User: An asparagine on a helix of my target, a DUF86 domain-containing protein from the Asgard group, hydrogen-bonds to the backbone of an antibody Fv's heavy-chain loops. How do replacements in this Fv affect binding?

Target: MIDQQRLARYKAKMQYIINNLDTAEPLTENPNDIEERALYYCLLTAIESTMDLMAMVIKDKGAIPKGDKTNIEFLKSEGLISSDLAEHLKKCNGLRNVLVHQYNGIDKEIVIESYSDVRETLNEVVNIIGGIIDES

Starting Fv: VH: QVQLVQSGAEVKKPGASVKVSCKASGYIFKIFNINWVRQAPGQGLEWMGEIRPDRGKTYYDEKFQGRVTMTRDTSISTAYMELSRLRSDDTAVYYCARLVGGKLKTMDYWGQGTTVTVSS VL: DIQMTQSPSFLSASVGDRVTITCRASQSIDSWLAWYQQKPEKAPKRLIYKASNLASGVPSRFSGSGSGTEFTLTISSLQPEDFATYYCQQLYSRPFTFGQGTKLEIK

Backbone model:
């Protein structure tokens, strides 16, 4: 059972993820230098917030959340996410690491080409978690 | 707190069209697919189609292809189902339902239903 | 399209009885099967997801089993509020077809 304050935190984080994905979409269309950086920030933030959502779910199930890769495997082992979704989430996490660590080496075309898969992957996680928290 | 509230009952003549609305609240509307299901008097449930509110993509049962149009307005969290060229056998209660994905995949919340009566 | 066939279509039982409703798919749907309860003049209510998982707030006397093409819904000790129509639905592939329903009435 999730109390109202916890539920509100879930829903706020879910909305934040969706808002960042929505802001990112037009920035994939031939971005200038400033728009590139905004695109990277939106994707970084959406991915990080999704990883935080998964950690919140793990904690609320009575387990101890760990690193992002371990958390993805935990949700898969519990059957909450499919193997295919887990693999796509690991790719998203890899992109997040590139965005954090490699400002000078980022290939914007790879980031732009990744947007559609990232959006689909994160939307699916938000849907699944939404179903879990609305069940309570 | 999740709620789907549908528009009121309709009485239509054969050949007319009907548009049923389904207003969602208590969740992020665009991340859950909305399915439409109808039930003729004394009959079972019949799946009609689905809309993905994010981009408006639809899937229709072949039986309704060409007569049904499912749309949405994300600014007011509302889905619509329009059925044209109505016949007397389209008399039914029309439901909208939210589809949750993953392990929980089901229609987890349903609207109250909209009765559509088609008669001369 | 995947056809879903329920049996029986109609069942008369007494309070306290154990009842079983069967749903058969025309092809394998793995475990992508839901069960719903519908009372007169009301929208359906989710009971079971992924063949055997009880939805939150559903009494433990309800259980589901099966995979592939054969599925059952069991009510272990029928209560007065359980008299309703029950539907299975496959969620494996679109169109997401329903069984024709099983009407459970008081004997």

Model: Every structure and binding outcome here is computed rather than measured. Each trial is compared with the template, the best design so far. Binder residues carry H: or L: for heavy or light chain, and target residues, like that Asn127, have no prefix. Numbering is sequential along each chain.

User: The backbone of H:Gly101 in CDR-H3 hydrogen-bonds to Asn127. Classify H:G101K as affinity-enhancing, affinity-reducing or neutral.

Model: Affinity-enhancing in the predictions, so it joins the template. Lysine keeps the bond and also rests against Asn127, which probably explains the gain. Elsewhere, H:Ile28 reaches Ile18, H:Leu104 leaves Gly131, and L:Arg46 loses its salt bridge to Glu135.

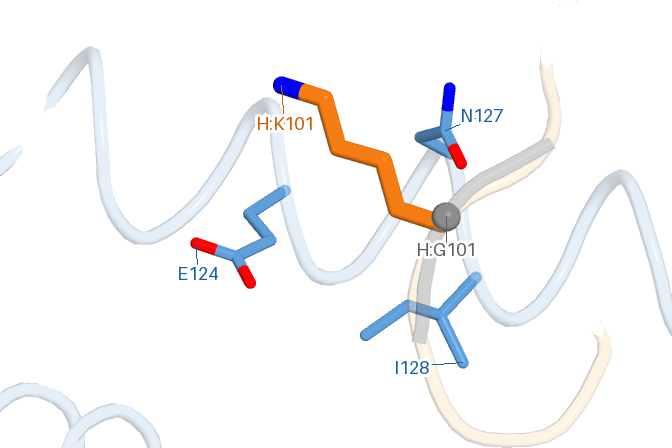
H:G101K, with the old residue gray, the new one orange, and target residues Glu124, Asn127 and Ile128 blue. Only one of the repeated predictions is pictured each time, with dashes for its possible hydrogen bonds; only those that persist from model to model count as bonds in the text.

User: Say we engineer H:K101T, replacing that lysine against Asn127. Gain, loss or no real change?

Model: A large predicted loss, so lysine stays. Threonine keeps the backbone bond and packing and adds another hydrogen bond to Asn127, while the L:Arg46 salt bridge returns. Lysine's length or charge may matter more than these additions.

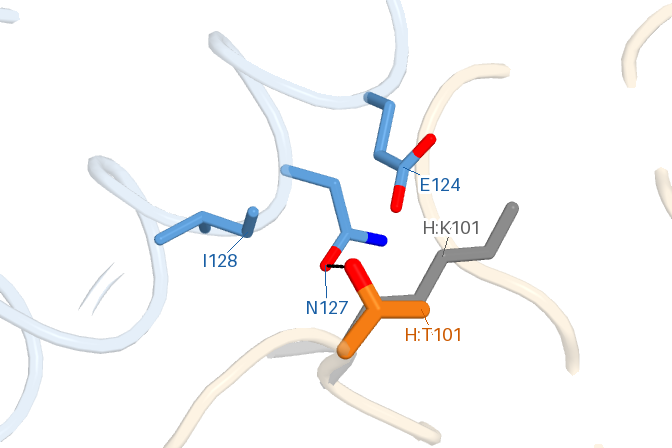
H:K101T beside Glu124, Asn127 and Ile128.

User: H:Arg98 in CDR-H3 forms a salt bridge with Asp134. Would ordering H:R98H give me a better binder?

Model: No, a far worse one is predicted. The variant cannot be placed reliably on the target, so its contacts are unknown. Histidine is shorter and mostly uncharged, and probably cannot sustain the bridge.

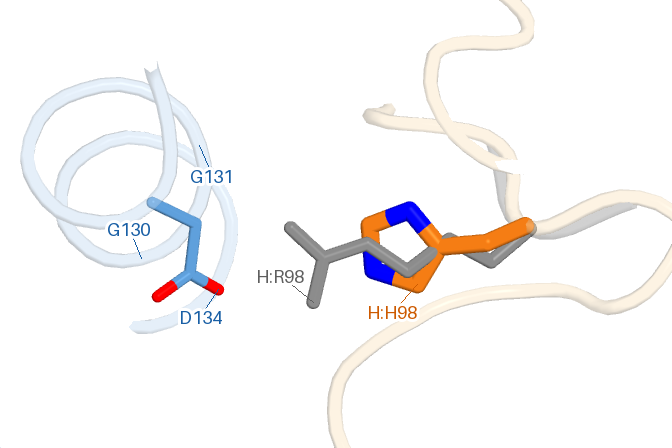
H:R98H laid onto the template's pose, with Gly130, Gly131 and Asp134.

User: H:Phe32 in CDR-H1 lies against Asn127 and Gly130. What outcome would you anticipate for H:F32D?

Model: A steep decline in predicted binding, with no dependable model of the complex. A glycine leaves a flat patch on a helix that an aromatic ring can cover. Aspartate likely loses that cover and puts a charge where water has little access.

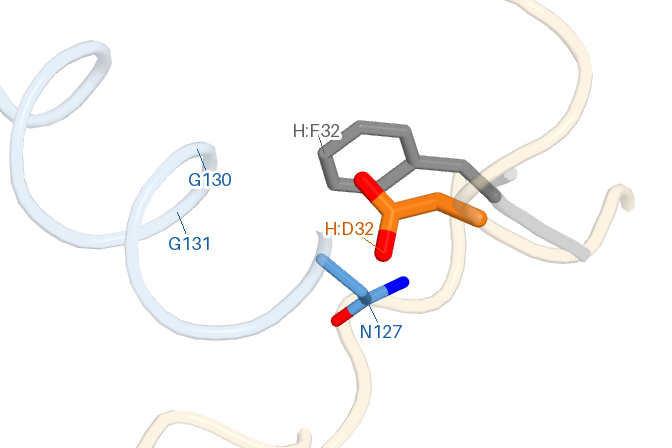
H:F32D laid onto the template's pose, with Asn127, Gly130 and Gly131.

User: H:Gly102 in CDR-H3 only grazes Leu80 and Ile128. In what direction, if any, would H:G102Y move binding?

Model: Sharply downward, by the predictions. Tyrosine does settle against Leu80, so the contacts alone don't explain it. The loop may need glycine's small size or backbone freedom here.

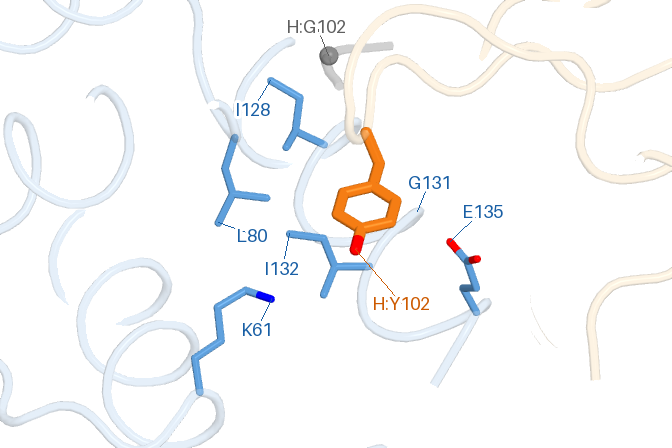
H:G102Y among Lys61, Leu80, Ile128, Gly131, Ile132 and Glu135.

User: H:Ile31 in CDR-H1 touches Ile18 and Val126, and its backbone bonds to Asn127. Would one anticipate H:I31V binding less well than the template?

Model: No, better binding is predicted, and the replacement is carried forward. Valine keeps Ile18 and the backbone bond but touches Asn123 instead of Val126. The smaller branched side chain may fit more comfortably against these helices.

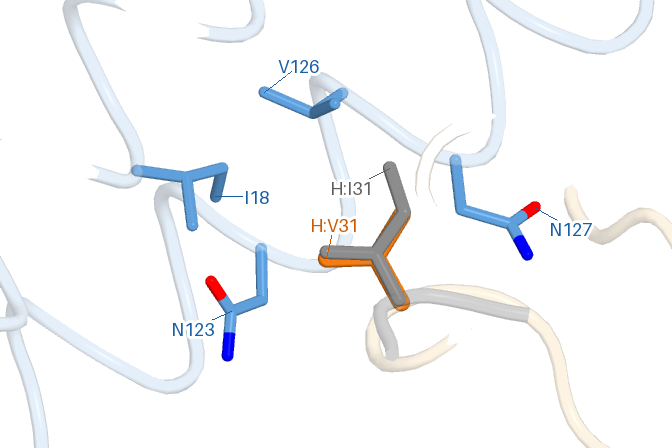
H:I31V with Ile18, Asn123, Val126 and Asn127.

User: In this template, H:Lys101 lies against Glu124 as well as Asn127. How would you classify H:K101T here?

Model: As affinity-reducing in the predictions. Threonine again adds a hydrogen bond to Asn127, and H:Arg52 gains a salt bridge to Glu120, but the Glu124 contact goes. A long, positive side chain plausibly suits that acidic neighbor better, and lysine stays.

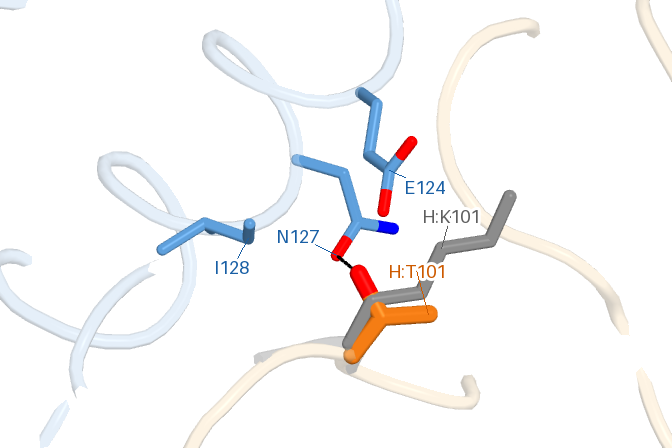
H:K101T with Glu124, Asn127 and Ile128.

User: H:Tyr27 in CDR-H1 just brushes Asp134. Say we put in H:Y27R: gain, loss or no real change?

Model: A large computed loss, and no trustworthy placement on the target. So faint a contact doesn't account for that. The ring may instead support the shape of CDR-H1, whose neighboring residues meet Lys11, Met14 and Gln15.

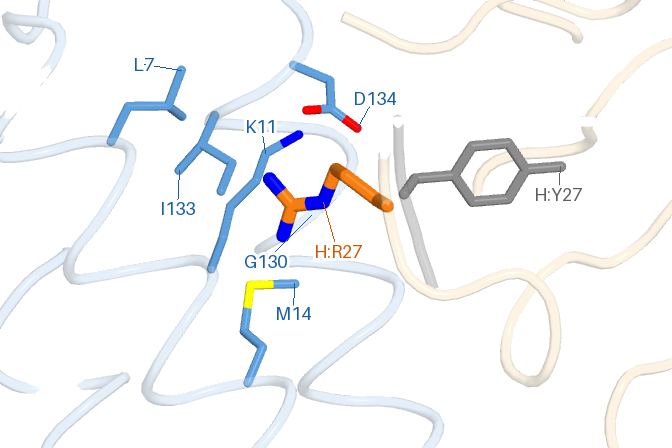
H:Y27R laid onto the template's pose, with Leu7, Lys11, Met14, Gly130, Ile133 and Asp134.

User: H:Leu99 in CDR-H3 bonds to Asn127 through its backbone. Would H:L99V give me a better binder than I have now?

Model: No, an equivalent one is predicted, so the template keeps leucine. Valine makes the same bond, presumably because a main-chain contact depends little on which of these side chains is attached.

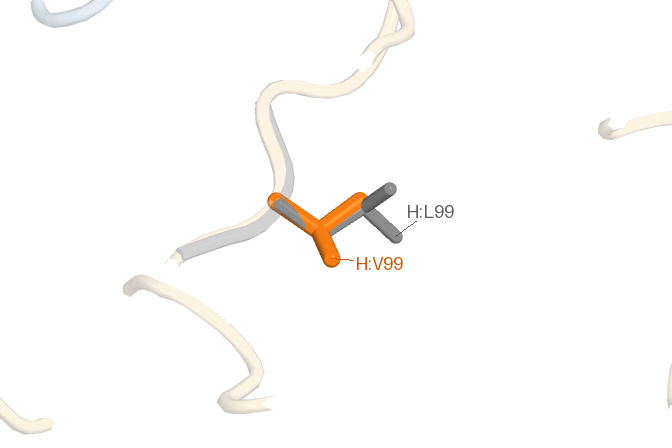
H:L99V, with no target residue close enough to draw.

User: L:Leu54 in CDR-L2 has no consistent contact with the target. If you tried L:L54P, what would you anticipate?

Model: Essentially no change in predicted binding, and the template stands. Proline skims Glu135, and H:Arg55 comes to rest against Arg119. The position seems too peripheral to matter much.

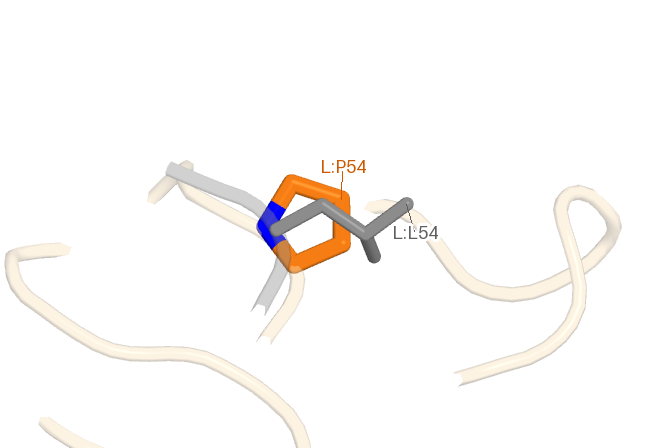
L:L54P, with no target residue within drawing range.

User: H:Lys103 in CDR-H3 leans on Gly79 and Leu80 in a target loop. Which way, if any, would H:K103G move binding?

Model: Upward, according to the predictions, and glycine enters the template. Its backbone hydrogen-bonds to the backbone of Leu80. Removing the side chain probably lets the loops approach or turn enough to pair directly.

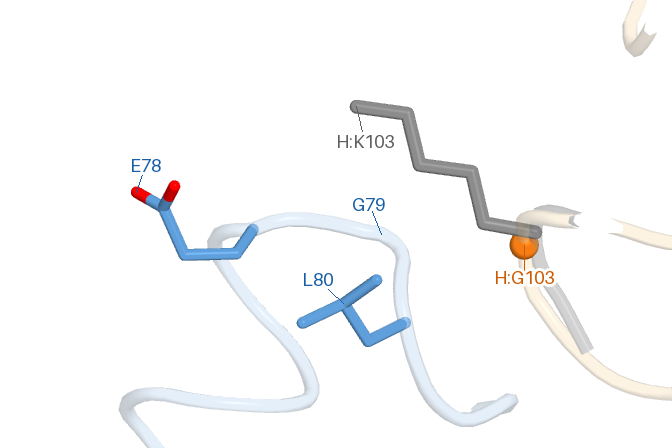
H:K103G beside Glu78, Gly79 and Leu80.

User: L:Lys50 in CDR-L2 makes glancing contact with Gly79. Should I expect L:K50N to bind less well than the template?

Model: No, comparable binding is expected, and lysine remains. Asparagine has no lasting target contact, which suggests the original touch contributes little.

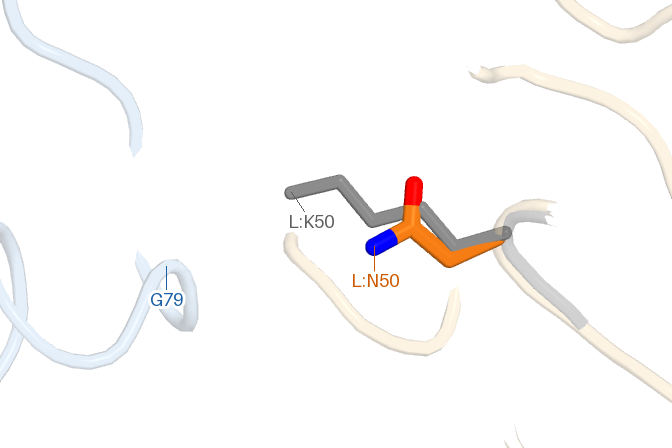
L:K50N near Gly79.

User: H:Gly103 has that backbone bond with Leu80. Is H:G103I affinity-enhancing, affinity-reducing or neutral?

Model: It is predicted to be affinity-reducing, so glycine stays. Isoleucine sits against Gly79 and Leu80, as lysine does, and likewise lacks the backbone bond. Side-chain packing, whether from a charged or a hydrophobic residue, appears a poor substitute for it.

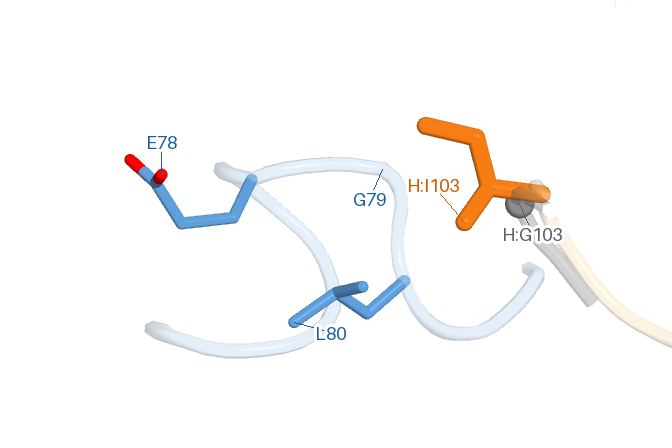
H:G103I beside Glu78, Gly79 and Leu80.

User: L:Leu54 now lightly touches Glu135. Say we engineer L:L54A. Gain, loss or no real change?

Model: No real change is predicted, and leucine is kept. Alanine touches Glu135 just as lightly. Together with the proline result, this suggests the side chain does little for the interface.

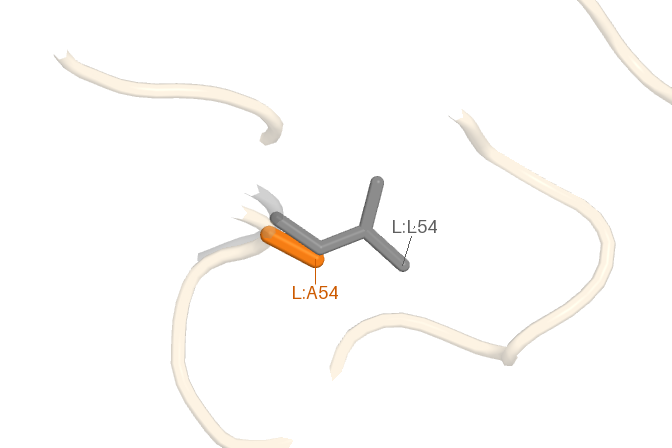
L:L54A, with no target residue near enough to show.

User: Which design ranks best overall?

Model: The one carrying H:I31V, H:G101K and H:K103G. It is predicted to bind far better than the starting Fv, and its interface is modelled with confidence.

Its sequence: VH: QVQLVQSGAEVKKPGASVKVSCKASGYIFKVFNINWVRQAPGQGLEWMGEIRPDRGKTYYDEKFQGRVTMTRDTSISTAYMELSRLRSDDTAVYYCARLVKGGLKTMDYWGQGTTVTVSS VL: DIQMTQSPSFLSASVGDRVTITCRASQSIDSWLAWYQQKPEKAPKRLIYKASNLASGVPSRFSGSGSGTEFTLTISSLQPEDFATYYCQQLYSRPFTFGQGTKLEIK

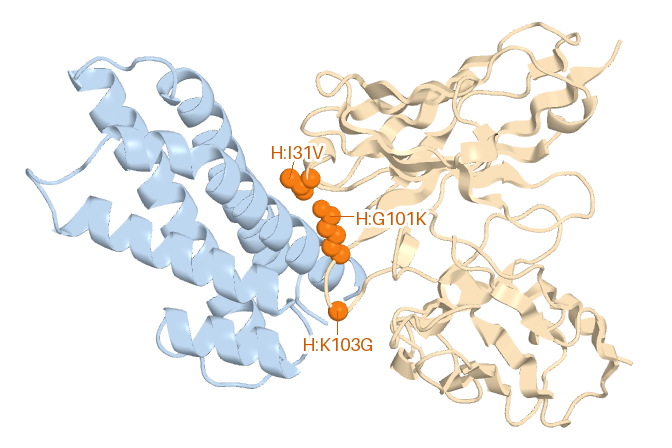
The whole final complex, target pale blue and binder pale orange, with the side chains that differ from the start as orange spheres.

User: What does this target want from a binder?

Model: The predictions favor heavy-chain loops that offer their backbone to Asn127, at H:Val31, H:Leu99 and H:Lys101. Around that center, they favor a small branched side chain at H:31 against Ile18, an aromatic ring at H:32 over Gly130, arginine at H:98 for Asp134, and a long lysine at H:101 reaching Glu124. Beside the Leu80 loop they prefer glycine at both H:102 and H:103, the latter pairing backbone to backbone. The modelled salt bridges from H:Lys30, H:Asp54 and H:Arg55 to Asp22, Arg119 and Glu25, respectively, go untested in these trials.

The predictions argue against bulk at H:102 or H:103, threonine at H:101, histidine at H:98, and the charged replacements tried for H:Phe32 and H:Tyr27, even though the tyrosine hardly meets the target. They are indifferent to the changes tried at H:99, L:50 and L:54. An added contact alone is a poor guide: both threonine at H:101 and tyrosine at H:102 gain contact yet are predicted to weaken binding.